User: The target is a DUF1653 domain-containing protein from Curtobacterium.

Target sequence: MTPGRYRHFKGGEYEVVLLAKDVETEKPVVVYQALYGERGHWVRSLADFTEHVTRDGYDGPRFVPIVDGAGAGDARPAPSR

Starting antibody Fv, with heavy (HC) and light (LC) chains each numbered sequentially: VH: DVQLKQSGPGLVQPSQSLSITCTVSGFSVAYADIHWVRQSPGKGLEWLGVIKMSDITNYNAAFISRLTISKDNSKSQVFFKMNSLQANDTGIYYCGRDGYEDDMGYWGQGTSVTVSS VL: DIQMTQTTSSLSASLGDRVTISCRASQDIKNVLNWYQQKPDGTVKLLIYYAKRLHSGVPSRFSGSGSGTDYSLTISNLEQEDIATYFCQQAQNSPYTFGGGTKLEIK

A model of the two together, with the target as the first chain:
């Protein structure tokens, strides 16, 4: 899981800003920003962010990396499964 | 503050159409999903459909033949229209904004609809 | 369609009690389960989403539990304002169906 742009399976786009750890559980969390609306910042567990989802005919990752051709400086494309 | 205010007629004749306008404030309807549900004595709470921020609609199959949900982002309004109402369509109709997981995080006050002859 | 069952249609409890309301799905809903509170005046609020997550502004005396097909809402330290009907809803697959509701009364 890498920082960069992601699309939620419901269509919203986000920028993953960083990964952190919860001080009490030491489990990783993802800090991300909506690229729409008021551009709010959100946090969720890494496990939840990367979860495989089967809902309403969708079958895939909860967040899908966006490979940006205009961002040619990023040499690490989104992982494929 | 997120608010959804509903308007529309409370009494409808059989075979007529129901129209409800959900006017929102505290958020942009362009960046939210708006769900519709109803509550009736015979069937309890029923999910009717959603209009997504992308303008794509998803309807409960039981209502798809007579239900249209649309919106006007510039007016902060979502429109609900259901045709061919019958007595068993009597109930309270709600609009609601999603809480980001296809939940209804915020609900309108409800529109009481009575279908009588 | 996924059927949602709340077998207890009503219950009574005393102020300060701990109450558990059950909800069962006809198939695995993968924790995509919401809990709502409907007050007697008809106003509805989201309490819990994704089975266990507390909605913004909801008191911590509300909690959700369960997985698979079996889910519960727990209200600890009951207060007078908790007089309401409580509904579960699955959102795993449309149509997003509701349970029949559990009416809570305080003695």
């Amino acid at each position: 899981m890498t920082p960069g742009r992601y699309r939620h399976f419901k269509g919203g786009e986000y920028e993953v800003v960083l990964l952190a750890k919860d001080v009490e559980t030491e489990k990783p969390v993802v800090v991300y920003q909506a690229l729409y609306g008021e551009r709010g910042h959100w946090v969720r567990s890494l496990a939840d962010f990367t979860e495989h989802v089967t809902r309403d005919g969708y079958d895939g990752p909860r967040f899908v990396p966006i490979v940006d051709g205009a961002g040619a400086g990023d040499a690490r494309p989104a992982p494929s499964r | 503050d997120v608010q959804l205010k509903q308007s529309g007629p409370g009494l409808v004749q059989p075979s007529q159409s129901l129209s409800i306008t959900c006017t929102v404030s505290g958020f942009s309807v362009a960046y939210a999903d708006i769900h519709w549900v109803r509550q009736s004595p015979g069937k309890g709470l029923e999910w009717l459909g959603v209009i997504k921020m992308s303008d794509i609609t998803n309807y409960n199959a039981a209502f798809i033949s007579r239900l249209t949900i649309s919106k006007d982002n510039s007016k902060s309004q979502v429109f609900f229209k259901m045709n061919s109402l019958q007595a068993n369509d009597t109930g309270i109709y709600y609009c609601g904004r999603d809480g980001y997981e296809d939940d209804m995080g915020y609900w309108g006050q409800g529109t009481s609809v009575t279908v009588s002859s | 369609d996924i059927q949602m069952t709340q077998t207890t249609s009503s219950l009574s409890a005393s102020l300060g009690d701990r109450v558990t309301i059950s909800c069962r799905a006809s198939q695995d809903i993968k924790n995509v389960l919401n809990w709502y509170q409907q007050k007697p005046d008809g106003t509805v609020k989201l309490l819990i989403y994704y089975a266990k997550r507390l909605h913004s502004g909801v008191p911590s005396r509300f909690s959700g539990s369960g997985s698979g097909t079996d889910y519960s809402l727990t209200i600890s330290n009951l207060e007078q304002e908790d007089i309401a009907t409580y509904f579960c809803q699955q959102a795993q697959n449309s149509p997003y169906t509701f349970g029949g509701g559990t009416k809570l009364e305080i003695k």

Everything said here about structures and binding comes from computed predictions, not measurements.

The first trial changes HC E to D at position 101, in CDR-H3. What happens?

Model: The change is predicted to be harmless, with no gain, so the starting design remains the incumbent. HC E101 forms salt bridges with target R44 and R55, plus a hydrogen bond to R55 through the backbone. The shorter D pairs with R55 and R62, while LC Y50 loses its hydrogen bond to R62. Either acid appears to find partners among these arginines.

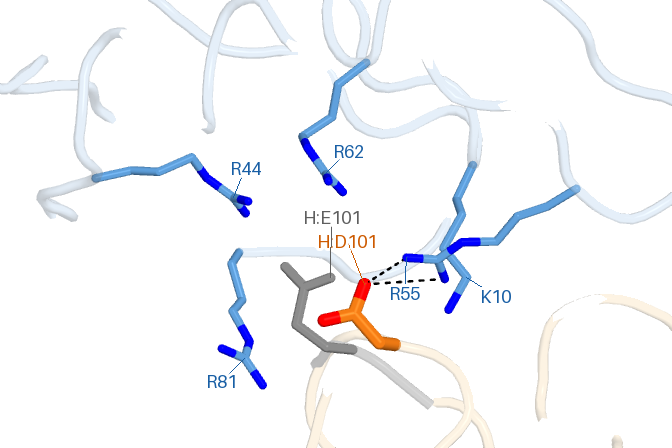
HC E to D at position 101 near target R44, R55 and R62, with the old side chain gray, the new one orange and target residues blue. Dashes in these pictures mark polar contacts in a single prediction; the text follows the consensus of the predictions, so the two can differ.

User: What about HC Y to L at position 31, HC E to L at position 101 and LC R to Y at position 53?

Model: This variant is far less likely to bind, by the model, and is dropped. It has no reliable placement on the target. In the incumbent, HC Y31 rests against target G37 and LC R53 pairs with target D48. Losing that salt bridge along with those of HC E101 may be costly, but the changes cannot be judged separately.

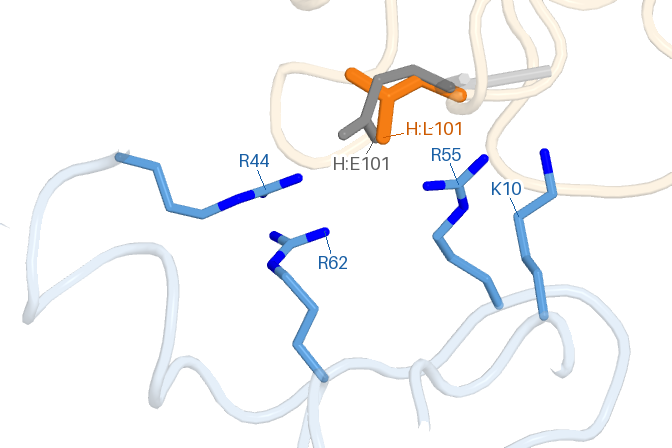
HC E to L at position 101, overlaid on the earlier pose near target R44, R55 and R62.

User: And LC V to Y at position 32, in CDR-L1?

Model: Predicted binding is about the same, and the incumbent stays. The ring lies against target R55, as the valine does, while hydrogen bonds from LC K30 to target T54 and LC Y50 to target R62 disappear. The extra bulk seems to fit without adding anything.

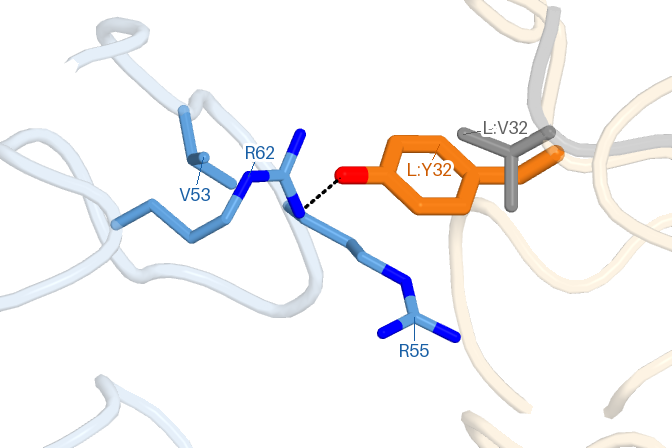
LC V to Y at position 32, beside target V53, R55 and R62.

User: Next come HC S to D at position 28, LC R to Y at position 53 and LC Q to Y at position 92.

Model: Together they are predicted to impair binding severely and are discarded. The model cannot settle on a pose. Beforehand, HC S28 has no lasting contact, whereas LC Q92 hydrogen-bonds to the target's T54 backbone and leans on R55. Both trials with LC Y53 fare badly, which makes it a suspect, though neither isolates it.

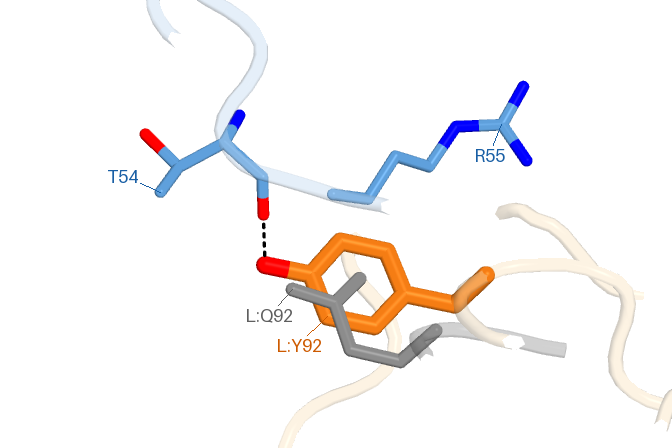
LC Q to Y at position 92, with target T54 and R55.

User: How does LC N to D at position 93, in CDR-L3, fare?

Model: It is predicted to be neutral and is not kept. Both residues hydrogen-bond to the backbone of target D56, but the new acid also sits near that residue's negative charge. Elsewhere, HC S54 gains a backbone hydrogen bond with target R76, which might offset some repulsion.

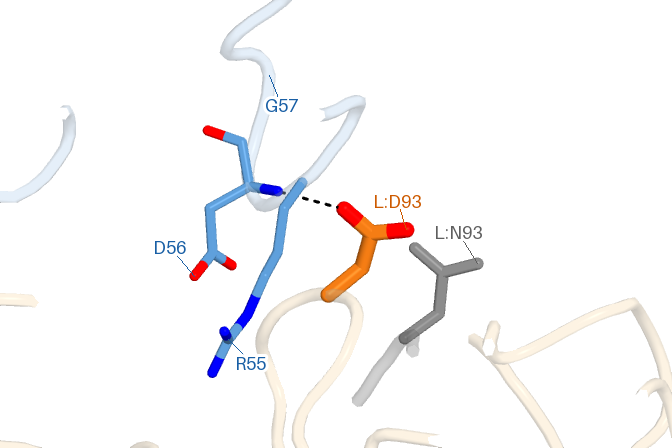
LC N to D at position 93, near target R55, D56 and G57.

User: Suppose we combine HC Y to F at position 31, LC K to Y at position 30 and LC N to Q at position 93?

Model: The combination is predicted to bind much more weakly, so the incumbent stands. The original residues touch target G37, T54 and D56, respectively. Disturbing them all may be too much, but without a trustworthy pose the cause stays unclear.

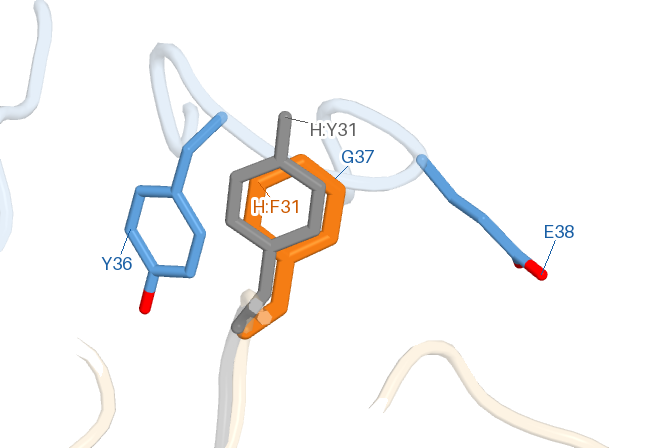
HC Y to F at position 31, superimposed on the earlier pose by target Y36, G37 and E38.

User: What does HC G to F at position 99, in CDR-H3, do?

Model: It is predicted to improve binding and becomes the incumbent. Neither residue holds a steady target contact. However, HC E101 now nestles against target H8 and F9 and hydrogen-bonds to H8, while the LC K30 and Y50 hydrogen bonds are lost. Replacing a flexible glycine may favor a loop shape that presents its neighbors better.

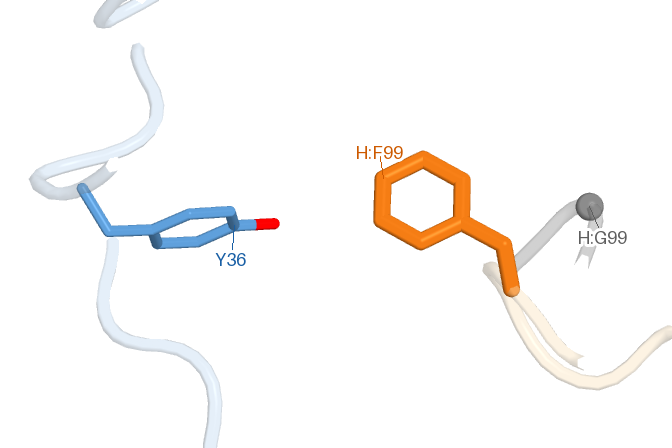
HC G to F at position 99, with target Y36.

User: And LC S to Y at position 94, in CDR-L3?

Model: Binding is predicted to be essentially unchanged, so the serine stays. The backbone hydrogen bond with target D56 persists, and the ring adds contact there. HC D33 gains a salt bridge with target K10, but HC M53 leaves target A78 and P79, perhaps an even trade.

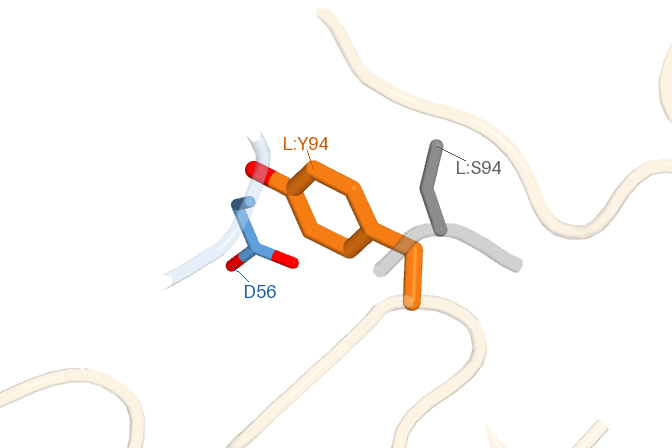
LC S to Y at position 94, next to target D56.

User: What about HC Y to L at position 31, in CDR-H1, on its own?

Model: That change is predicted to be harmful and is set aside. The tyrosine now lies against target Y36 and G37, whereas leucine only grazes G37. A broad, flat ring probably covers this loop better than a shorter, branched side chain.

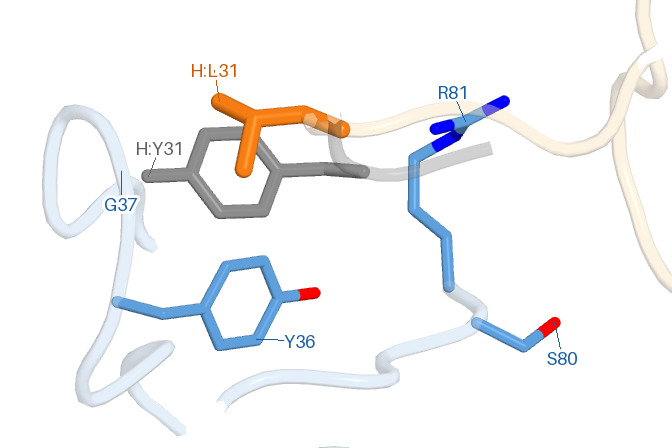
HC Y to L at position 31, near target Y36 and G37.

User: Now take HC D to E at position 103, LC K to N at position 30 and LC Y to W at position 50.

Model: This set is predicted to bind more weakly and is not carried forward. Neither acid at HC 103 engages the target, and both residues at LC 30 just brush target T54. LC Y50 skims target R62, while W lies against E51 and R55. HC D33 and Y100 also gain bonds to target K10 and R44, so the contacts do not explain the decline.

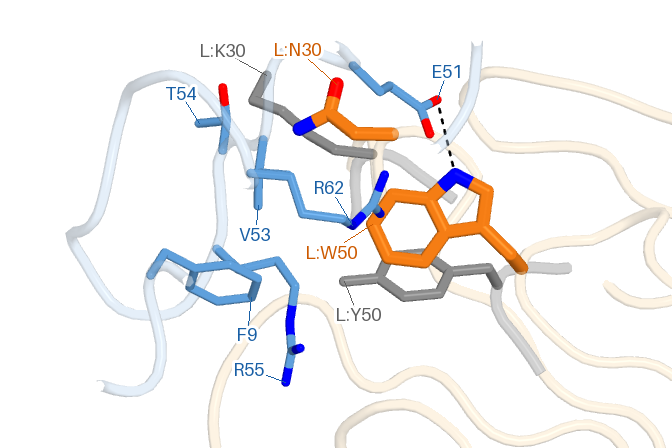
LC Y to W at position 50 and LC K to N at position 30, near target E51, T54, R55 and R62.

User: What follows from HC Y to F at position 100, in CDR-H3?

Model: The variant is predicted to bind more tightly and takes over as incumbent. The tyrosine hardly reaches target R44, but with a shift in pose, phenylalanine settles among target H8, Y14, Y32 and W42. HC F99 now meets W42 too, and HC M53 trades target A78 for G11. Removing the hydroxyl plausibly lets the ring fit an aromatic pocket with little room at its tip.

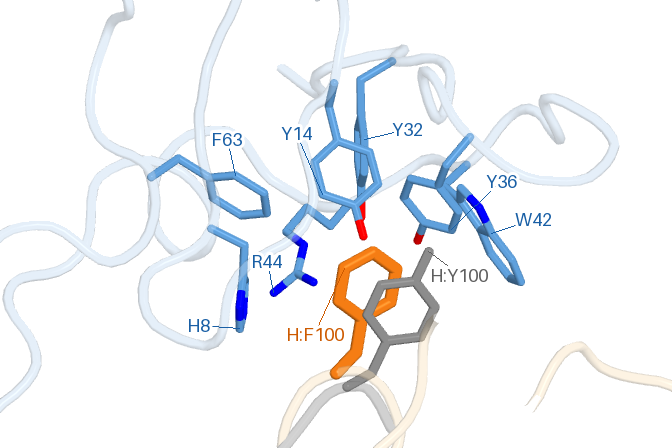
HC Y to F at position 100, among target H8, Y14, Y32 and W42.

User: And HC S to N at position 54, in CDR-H2?

Model: It is predicted to make little difference, and the incumbent holds. Serine has no stable contact, and asparagine only brushes target P77 and A78, suggesting a peripheral position.

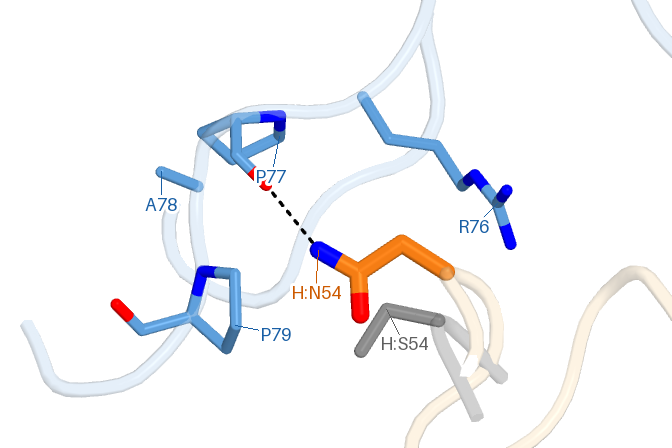
HC S to N at position 54, near target P77 and A78.

User: How about HC D to S at position 103, in CDR-H3?

Model: The change is predicted to impair binding, so the aspartate is retained. In this incumbent it forms a salt bridge with target R55, which neutral serine cannot replace. The pose shifts: HC D98 loses its salt bridge with target K10, HC K52 approaches that same positive charge, and HC F99 leaves target W42. The acid may help hold the whole loop in place.

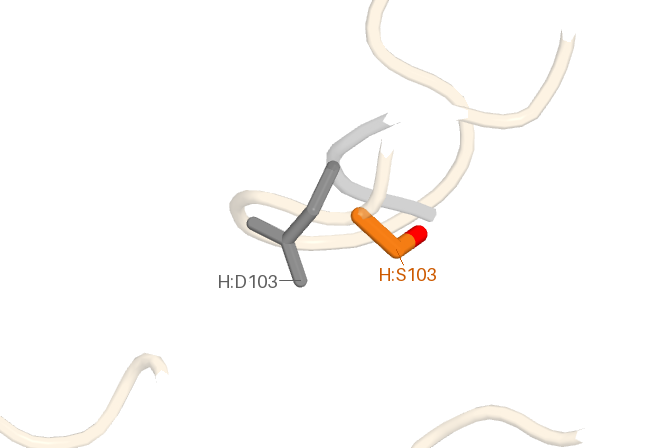
HC D to S at position 103, with the old binder overlaid on the new pose and no target residue near enough to draw.

User: Consider HC K to M at position 52, HC E to D at position 101 and LC R to K at position 53.

Model: This variant is more likely to bind, by the model, and is the new incumbent. HC M52 lightly touches target R81, where lysine had no steady partner. HC D101 keeps contact with target H8 and F9 and the salt bridge with R62, but loses the H8 hydrogen bond. LC K53 still pairs with target D48 and E51 and remains near R62, yet avoids the arginine's close approach to R44.

HC F100 also reaches target F63 and LC Y50 meets V53, while LC Q92 loses contact with R55. Reduced repulsion may help, but no single change earns the credit; HC D101 alone was neutral in the starting design.

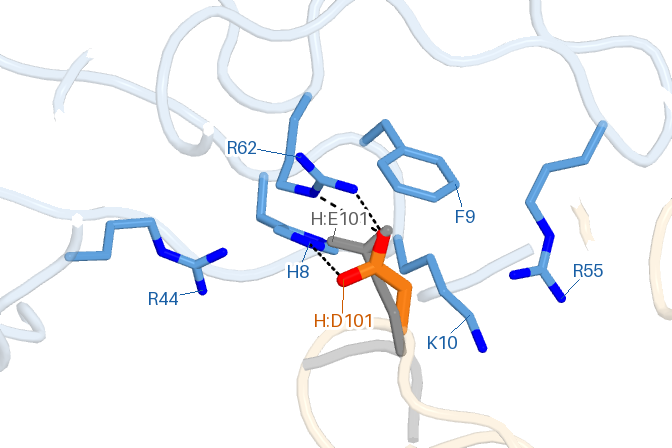
HC E to D at position 101, near target H8, F9 and R62.

User: What of LC Y to R at position 96, in CDR-L3?

Model: It is predicted to be very harmful and is dropped. Tyrosine rests against target D56 and hydrogen-bonds to it. Arginine makes a salt bridge there but brings positive charge close to target R55. Despite new bonds elsewhere, HC D33, F100 and D101 lose contacts with target K10, F63 and H8, respectively. Repulsion and lost packing probably outweigh the new charge pairs.

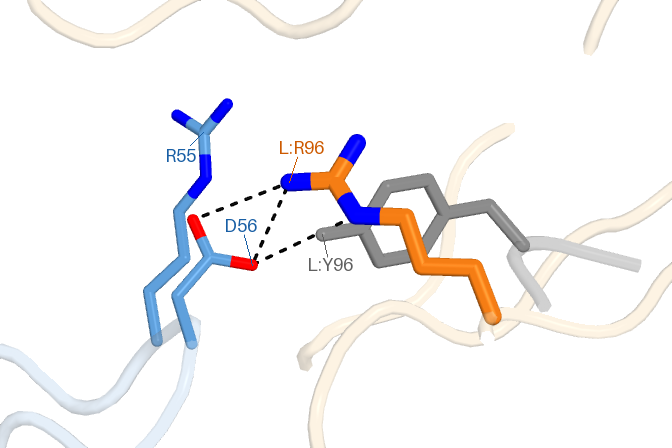
LC Y to R at position 96, beside target R55 and D56.

User: And HC F to N at position 100, LC V to E at position 32 and LC A to Y at position 91?

Model: These leave the design less likely to bind, by the model, and are not adopted. The pose moves, and HC N100 only grazes target Y14, W42 and R44. LC E32 adds a salt bridge with target R55, while LC Y91 leans on R55 without alanine's backbone hydrogen bond. Emptying the aromatic pocket is a plausible cause, though not an isolated one.

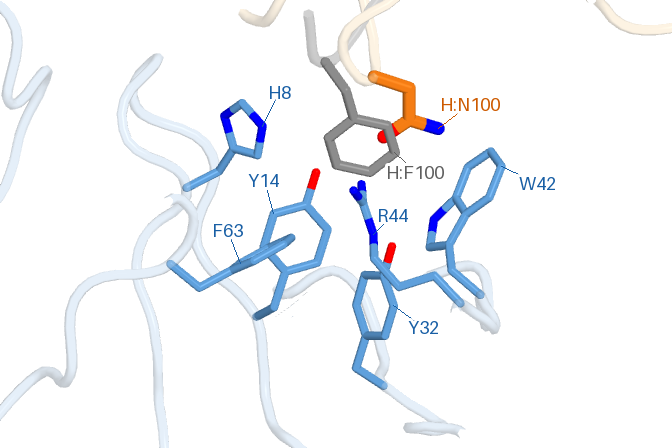
HC F to N at position 100, with target H8, Y14, Y32 and W42.

User: What about HC F to H at position 100?

Model: It is predicted to be harmless but no better, so phenylalanine stays. Histidine keeps contact with target H8, Y14, Y32 and W42, loses F63, and hydrogen-bonds to Y14 and R44. Elsewhere, HC D33 switches from target K10 to R76, and HC Y31 leaves target G37. The pocket seems to accept a compact ring even when it is polar.

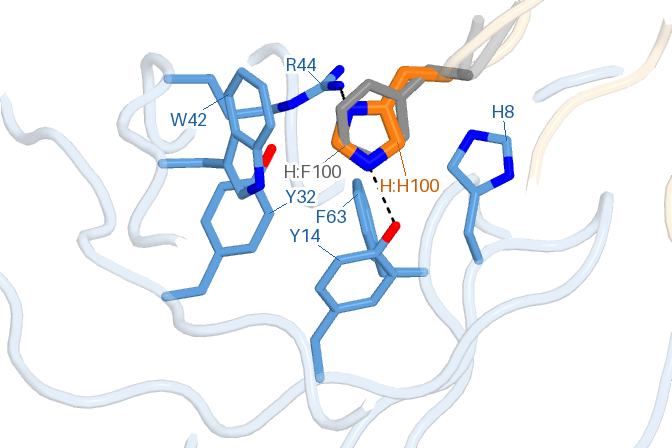
HC F to H at position 100, among target H8, Y14, Y32, W42 and R44.

User: Which design is best overall, and what does this target want?

Model: The best carries HC M52, F99, F100 and D101 with LC K53. It is predicted to bind far more tightly than the start, with a confidently modelled interface.

Final sequence: VH: DVQLKQSGPGLVQPSQSLSITCTVSGFSVAYADIHWVRQSPGKGLEWLGVIMMSDITNYNAAFISRLTISKDNSKSQVFFKMNSLQANDTGIYYCGRDFFDDDMGYWGQGTSVTVSS VL: DIQMTQTTSSLSASLGDRVTISCRASQDIKNVLNWYQQKPDGTVKLLIYYAKKLHSGVPSRFSGSGSGTDYSLTISNLEQEDIATYFCQQAQNSPYTFGGGTKLEIK

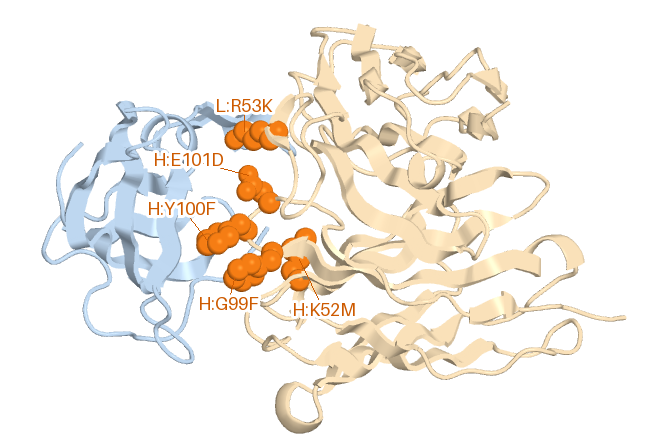
The final complex, with the target pale blue, the binder pale orange and side chains that differ from the start as orange spheres.

The predictions favor a compact aromatic ring, F or H, at HC 100, in the pocket of target H8, Y14, Y32 and W42. They also favor F over G at HC 99 and Y at HC 31, against target Y36 and G37.

Around the pocket, they favor acids facing the target's positive charges: HC D33 and D98 at K10, HC D101 at R62 and HC D103 at R55. LC K53 complements target D48 and E51, while LC A91, Q92, S94 and Y96 hydrogen-bond along target T54 to D56.

They argue against leucine at HC 31, serine at HC 103 and, most strongly, arginine at LC 96, where the salt bridge with target D56 comes with a like charge beside R55.